# Side-chain replacements in a nanobody against a bacterial four-helix bundle

The starting design was a nanobody set against the helical surface of a bacterial four-helix bundle protein.

Target: MAGEQSHRDLIAWQEAMNLVEAVYRVTSIFPKEEAFGLIAQMRRAAISIPSNIAEGAARNSSREFFQYLGVATASMAELETQLELAERLKILAKDTDILVRVRRVGRLVNSLRNSFRRGSSSL

Starting design: QVQLVESGGGLVQAGGSLRLSCAASGFNISGIDEYWYRQAPGKEREWVAAIEDDDDEIEYADSVKGRFTISRDNAKNTVYLQMNSLKPEDTAVYYCYVIIHKQYWGQGTQVTVSA

Folding the sequences together gives this model.
């Protein structure tokens, strides 16, 4: 990817960091019985997202960056599943904005991945 | 070259309406997700709305849901943000944002809502 080298300038990374904060806030009120279950799994999946964006951006290869963004996408799917499960179990309230945040981060990551396929589209 | 140019901002009284435009050049907005962000003085930039490339999914921040409407006109290569029932807390510079081969921002358009 030509141009900017720092992951901190990527909206996808910034929004993923905000998502991690939101996951920590939401899971802080989960039942203690989930400390080693949903809480731990959701926080791990959430952290993986900005971590893989940052690691991919630190590579010197667009191919490697694309691969790391794929891992971030997989972690997004995992987190979304866990959030939907938490809603079904009535541990997470239905009207939280966290699923909207997950979907937005997913779109940003996908937009970034797709940028490697588009090339110039200024035809 | 890729460019995004926002327009339609201005000064309006609370309860009023504005329509922002994001005119794109150098690429076709068809096939590209478009995002609106805003930044108030002393605050971090925040997401406002998004429209996916196929118009099947539109999302809004909770603070603007029901008041703002995002849309696109592919023939004019322009994305719009219709802002109704404006409040002083909507005062900000509004930016459109896309990712094509890299990140692109418009220059921003100032919206000021007076009490």
């Amino acid at each position: 990817m030509a141009g900017e080298q720092s992951h901190r300038d990527l909206i996808a990374w910034q929004e993923a960091m905000n998502l991690v904060e939101a996951v920590y806030r939401v899971t802080s009120i989960f039942p203690k019985e989930e400390a080693f279950g949903l809480i731990a799994q959701m926080r791990r999946a959430a952290i993986s997202i900005p971590s893989n964006i940052a690691e991919g951006a630190a590579r010197n290869s667009s191919r490697e960056f694309f691969q790391y963004l794929g891992v971030a996408t997989a972690s997004m799917a995992e987190l979304e599943t866990q959030l939907e499960l938490a809603e079904r179990l009535k541990i997470l309230a239905k009207d939280t904005d966290i699923l909207v945040r997950v979907r937005r981060v997913g779109r940003l990551v996908n937009s970034l991945r797709n940028s490697f396929r588009r090339g110039s589209s200024s035809l | 070259q890729v460019q995004l140019v926002e327009s339609g901002g201005g000064l309006v009284q609370a309860g009023g309406s504005l329509r922002l435009s994001c005119a794109a050049s150098g690429f076709n907005i068809s096939g590209i997700d478009e995002y609106w962000y805003r930044q108030a003085p002393g605050k971090e930039r925040e997401w406002v709305a998004a429209i996916e490339d196929d118009d099947d999914e539109i999302e809004y921040a909770d603070s603007v849901k029901g008041r703002f409407t995002i849309s696109r006109d592919n023939a004019k290569n322009t994305v719009y943000l219709q802002m109704n029932s404006l409040k002083p807390e909507d005062t900000a510079v509004y930016y459109c944002y896309v990712i094509i081969h890299k990140q692109y921002w418009g220059q921003g358009t100032q919206v000021t809502v007076s009490a």

Numbering runs sequentially along each chain, not by an antibody scheme. Nothing was measured in the laboratory: structures and effects alike were computed.

The binder's Tyr37, Tyr97, Gln103 and Trp105 gathered around target Ile11. Its Tyr35, Trp47 and Ile99 lay along the target helix from Val100 to Leu112, while Glu52 and Glu59 formed salt bridges with target Arg107 and Arg103, respectively. Each round was compared with the parent sequence, the best design up to that point.

## 1. Positions 97 and 101

The binder was modified by two CDR3 replacements, tyrosine 97 to leucine and histidine 101 to aspartate, and its predicted affinity rose. Leucine kept the tyrosine's contact with target Ile11, which binder Gln103 now also leaned against, while position 101 remained peripheral. An aliphatic side chain may suit this hydrophobic spot, but the two effects could not be separated. Both replacements were kept.

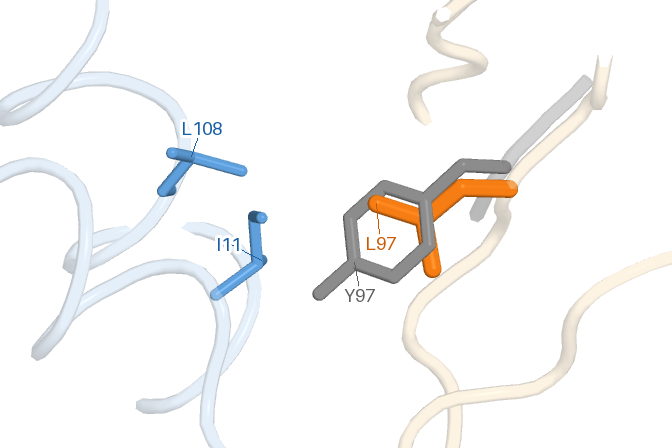
Tyrosine 97 to leucine beside target Ile11 and Leu108, with the old side chain gray, the new one orange and target residues blue. Here and below, any dashes link polar atoms that lie close in one sampled model; a bond that most other predictions lack is treated as absent in the text.

## 2. Positions 32 and 35

With isoleucine 32 to serine and tyrosine 35 to lysine in CDR1, the binder was predicted to fall far short of the parent sequence. No reliable pose emerged. Ile32 had only grazed the target, whereas Tyr35 had rested on target Arg107 and Leu108 and hydrogen-bonded to Ser111. Exchanging that ring for a positive charge among arginines was the likelier cause. The pair was discarded.

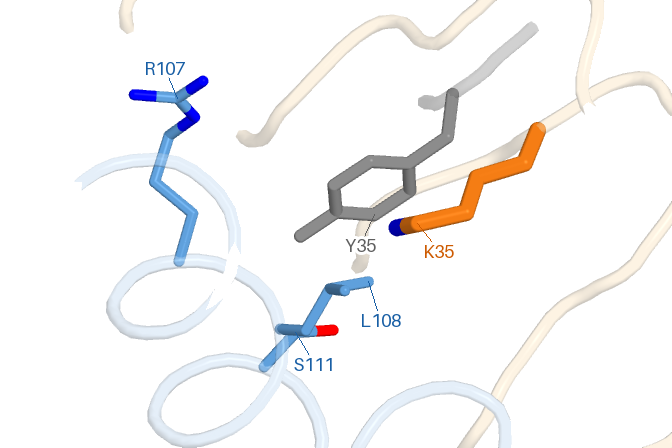
Tyrosine 35 to lysine, with target Arg107, Leu108 and Ser111.

## 3. Positions 31 and 53

When the binder carried glycine 31 to glutamate and aspartate 53 to tryptophan, its computed affinity increased. Neither original residue had a lasting target contact; Glu31 made none either, and Trp53 only brushed target Arg107. These contacts did not explain the gain. Both replacements entered the parent sequence.

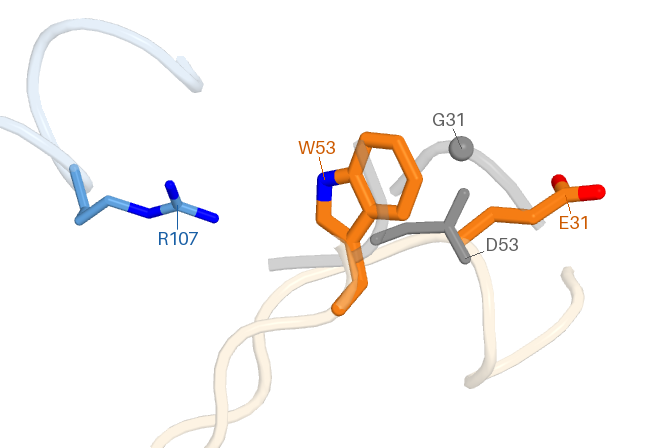
Glycine 31 to glutamate and aspartate 53 to tryptophan, with target Arg107.

## 4. Positions 52 and 57

For glutamate 52 to aspartate together with glutamate 57 to aspartate, both in CDR2, the model expected binding to fall. Glu52 had bridged target Arg103 and Arg107, and the shorter Asp52 lost both salt bridges. New bridges from binder Asp57 to target Arg107 and binder Glu59 to target Arg103 apparently did not compensate. Neither replacement was kept.

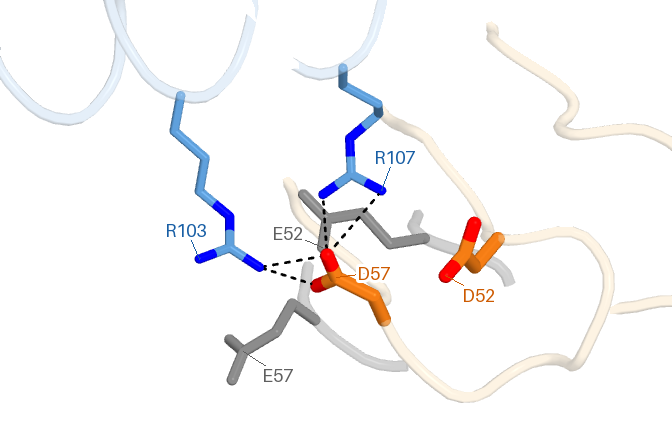
Glutamates 52 and 57 to aspartate, with target Arg103 and Arg107.

## 5. Positions 97 and 103

The variant combining leucine 97 to tyrosine and glutamine 103 to aspartate showed greatly reduced predicted binding. Tyr97 still met target Ile11, but Asp103 lost the glutamine's hydrogen bond to the backbone of target Asp9, plausibly because a carboxylate cannot donate one. The pose moved, and binder Tyr37 lost its hold on target Ile11 and Glu15. The pair was rejected.

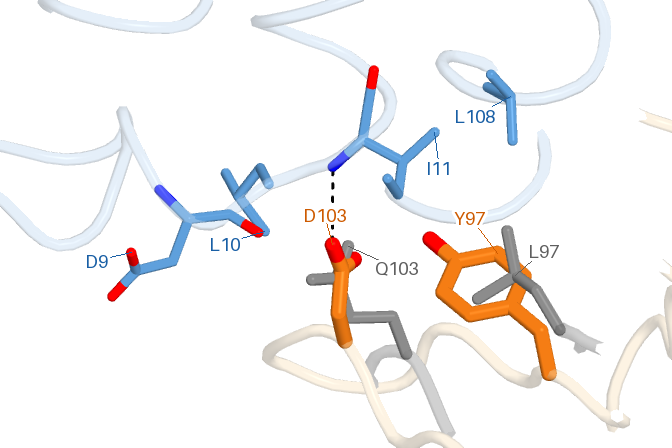
Glutamine 103 to aspartate and leucine 97 to tyrosine, with target Asp9, Leu10, Ile11 and Leu108.

## 6. Position 57

Relative to the parent sequence, glutamate 57 to aspartate alone was predicted to bind worse. Glu57 had hardly reached target Arg103, whereas Asp57 lay against target Arg107 and formed a salt bridge with it. The added contact left the decline unexplained, and Glu57 stayed.

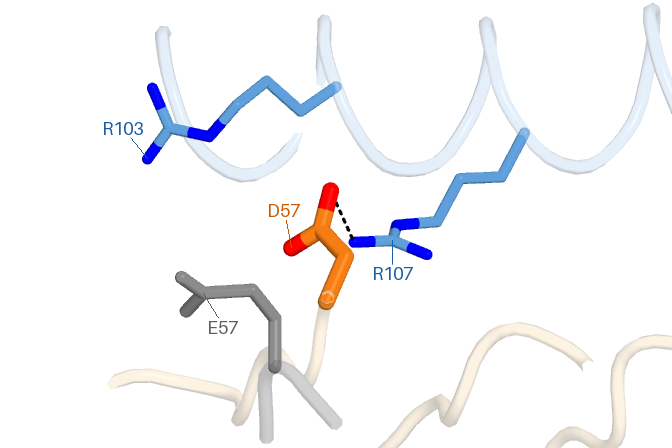
Glutamate 57 to aspartate, with target Arg103 and Arg107.

## 7. Positions 33 and 103

Aspartate 33 to arginine and glutamine 103 to arginine were introduced together, and modelled affinity dropped sharply. The complex could not be placed with confidence. Asp33 had paired with target Arg107, so reversing its charge probably brought repulsion, while the other arginine may have disrupted the glutamine's bonds to the target backbone. Both were dropped.

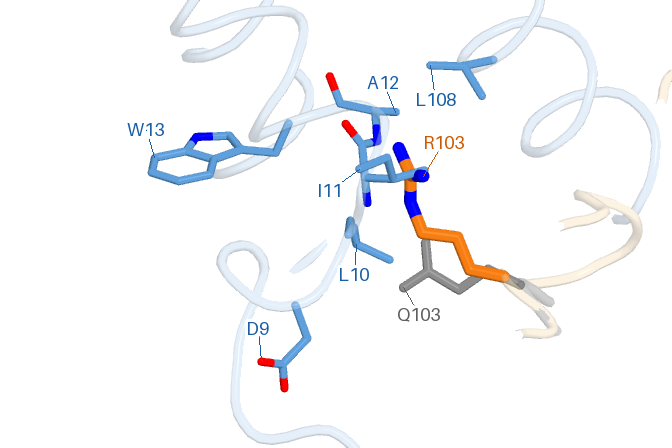
Glutamine 103 to arginine, with the variant laid onto the earlier pose beside target Asp9, Leu10 and Ile11.

## 8. Positions 52 and 97

With glutamate 52 to alanine and leucine 97 to methionine included, the binder was expected to trail the parent sequence by a wide margin. Methionine preserved the contact with target Ile11, but alanine could bridge neither target Arg103 nor Arg107. That loss was the more evident explanation, even though binder Glu57 took up a bridge to the latter. The parent sequence stood.

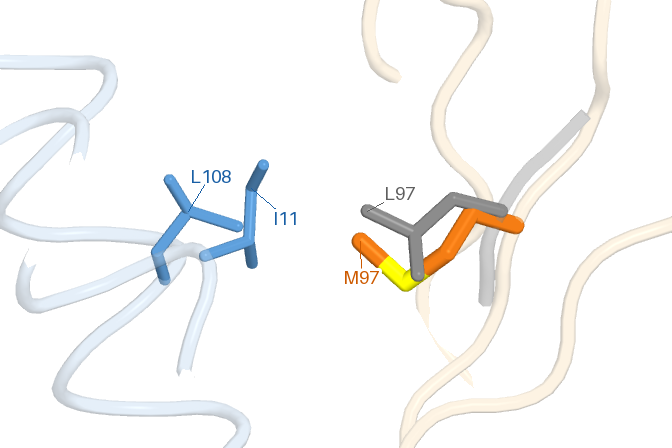
Leucine 97 to methionine, with target Ile11 and Leu108.

## 9. Position 99

When the binder carried isoleucine 99 to valine in CDR3, its predicted affinity rose. Valine remained against target Ser111 and Leu112 but gave up the contact with Leu108. The contacts offered no clear reason, though a side chain one carbon smaller may have fitted the helix more easily. Val99 was adopted.

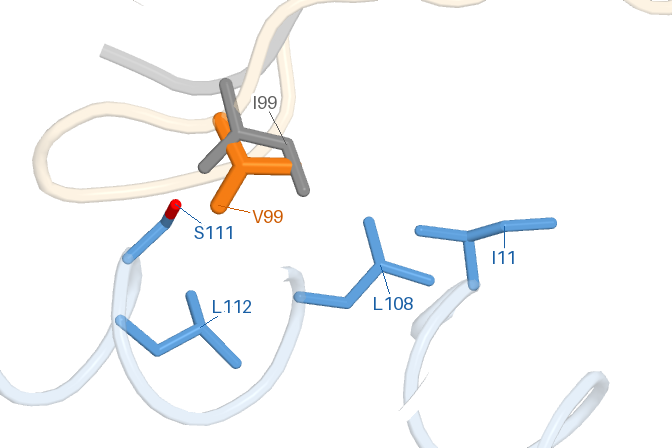
Isoleucine 99 to valine, with target Leu108, Ser111 and Leu112.

## 10. Positions 99 and 101

For valine 99 to isoleucine with aspartate 101 to arginine, the model expected binding to fall steeply. Ile99 met the same residues as valine. Unlike Asp101, which had no persistent contact, Arg101 reached target Ser62, Ser115, Phe116 and Ser120. However, the pose shifted and binder Asp33 lost its bridge to target Arg107, suggesting that peripheral contacts came at the expense of central ones. The pair was discarded.

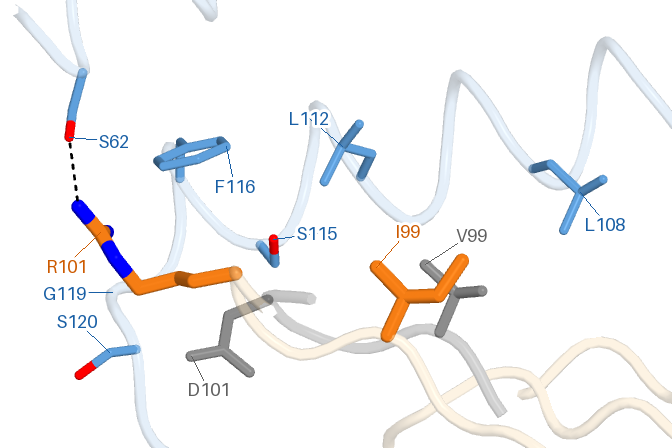
Valine 99 to isoleucine and aspartate 101 to arginine, with target Ser62, Leu112, Ser115, Phe116 and Ser120.

## 11. Position 27

The phenylalanine 27 to asparagine variant showed much weaker computed binding. Neither residue engaged the target steadily, yet the binder moved, breaking the bonds from its Asp33 to target Arg107 and its Tyr37 to target Glu15. Phenylalanine here commonly supports the CDR1 loop, so the effect was probably indirect. Phe27 was retained.

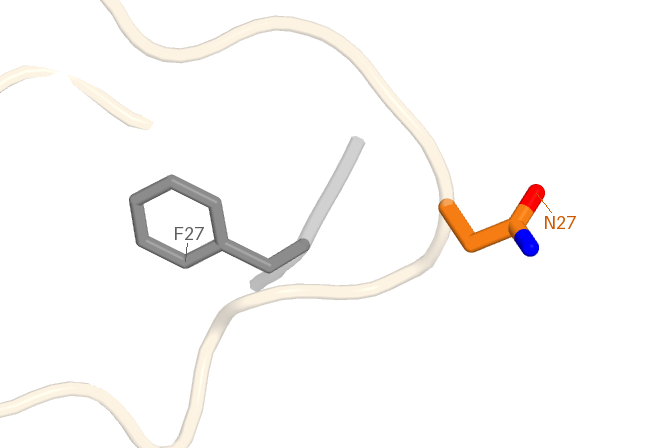
Phenylalanine 27 to asparagine, with the old binder laid onto the new pose and no target residue near enough to draw.

## 12. Position 35

Relative to the parent sequence, tyrosine 35 to valine was predicted to bind far worse. The ring had lain across target Arg104 and Leu108, and without it no dependable pose was found. As with lysine earlier, the loss of a broad aromatic surface seemed costly. Tyr35 stayed.

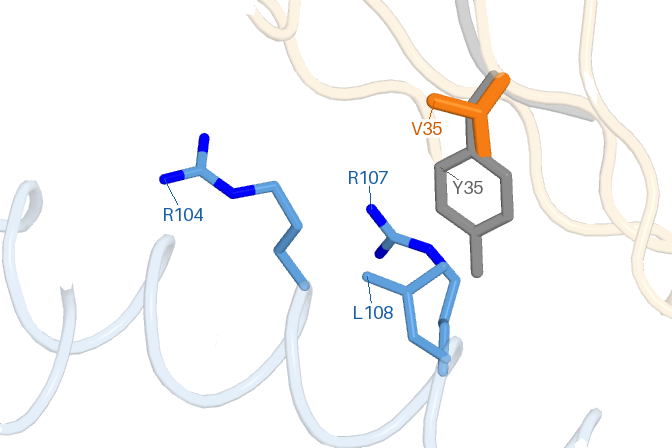
Tyrosine 35 to valine, with target Arg104, Arg107 and Leu108.

## 13. Position 31

The binder was modified by glutamate 31 to aspartate, and its predicted affinity held about steady. Glutamate had no stable contact and aspartate merely skimmed target Ser121, consistent with an edge position where either acid would serve. Glu31 was left in place.

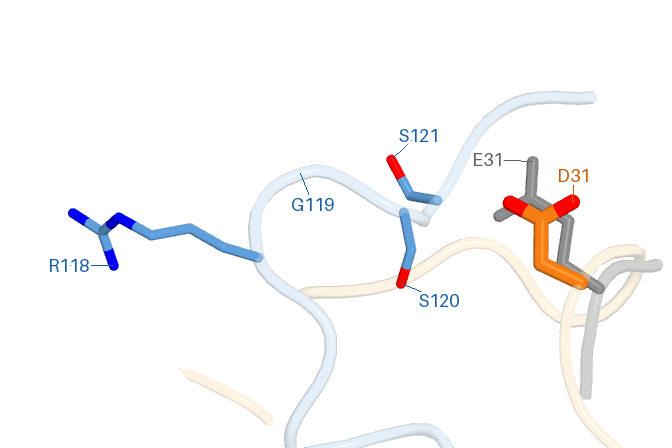
Glutamate 31 to aspartate, with target Arg118 to Ser121.

## 14. Position 32

With isoleucine 32 to phenylalanine, the binder was expected to outbind the parent sequence. Isoleucine had by then no consistent contact, while phenylalanine lightly touched target Arg118. Aromatic rings can interact favorably with arginine, although so faint a contact was weak evidence of the cause. Phe32 was carried forward.

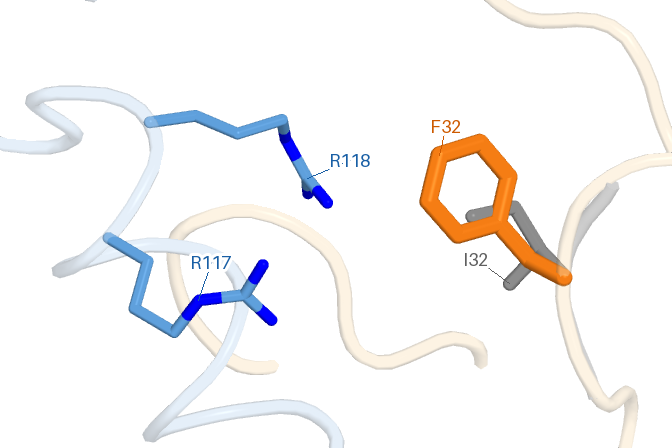
Isoleucine 32 to phenylalanine, with target Arg117 and Arg118.

## 15. Position 52

When the binder carried glutamate 52 to aspartate alone, its computed affinity fell. This time aspartate kept the salt bridges to target Arg103 and Arg107, so no lost contact accounted for the decline. The longer glutamate may have reached both with better geometry, and it was retained.

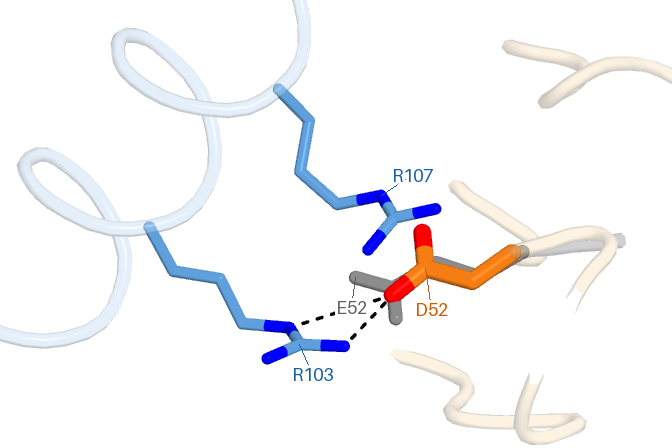
Glutamate 52 to aspartate, with target Arg103 and Arg107.

## 16. Position 33

For aspartate 33 to glutamate, the model expected a large fall in binding. Glutamate lay against target Arg107 without forming the aspartate's salt bridge. Binder Glu52 and Asp55 also lost their bridges to target Arg103, and binder Asp54 its bridge to target Arg107. One extra methylene apparently unsettled the charged network, and Asp33 stayed.

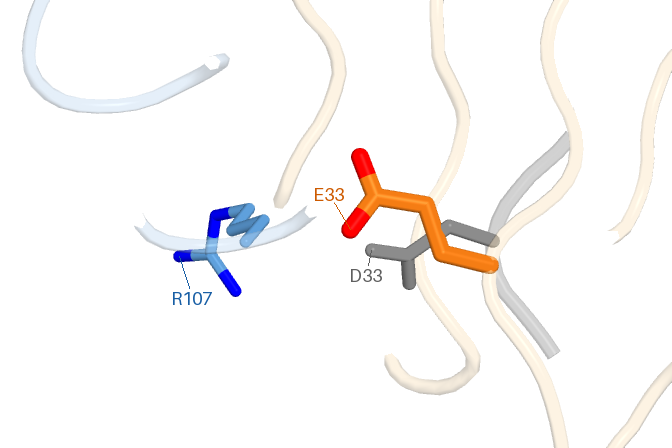
Aspartate 33 to glutamate, with target Arg107.

## What the predictions favored

The best design came from round 14 and differed from the start by Glu31, Phe32, Trp53, Leu97, Val99 and Asp101. It was predicted to bind far better, with a confidently modelled interface.

Final design: QVQLVESGGGLVQAGGSLRLSCAASGFNISEFDEYWYRQAPGKEREWVAAIEWDDDEIEYADSVKGRFTISRDNAKNTVYLQMNSLKPEDTAVYYCLVVIDKQYWGQGTQVTVSA

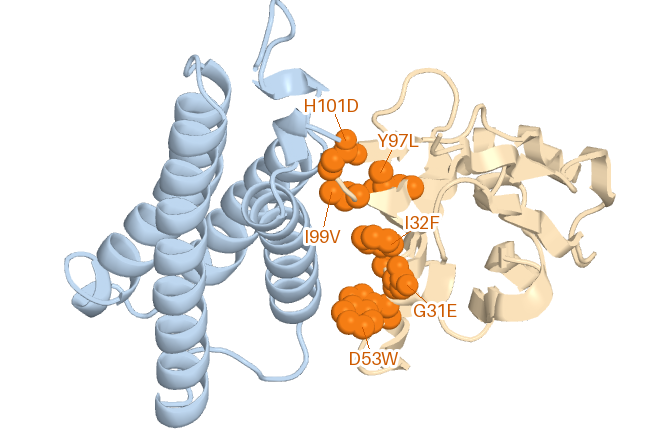
The final complex, with the target pale blue, the binder pale orange and side chains that differ from the start as orange spheres.

The predictions favored acidic side chains of particular lengths around target Arg103 and Arg107: binder Asp33 and Glu52, accompanied by Asp54, Asp55 and Glu57. Along the same target helix, they favored aromatic Tyr35 over Arg104 and Leu108 and compact Val99 against Ser111 and Leu112, with the untested Trp47 covering Val100. Around target Ile11, the best design placed hydrophobic Leu97, Tyr37 and Trp105, with the neutral amide side chain of Gln103 near the target backbone. Phenylalanine was preferred at binder positions 27 and 32, despite little direct contact.

The predictions argued against removing the rings at binder positions 27 and 35, or changing the length of the acids at 33, 52 and 57. Every variant that added lysine or arginine also fared far worse, although each carried a second replacement. Extra contacts alone were no guarantee of better predicted binding, particularly when the binder moved and lost established ones.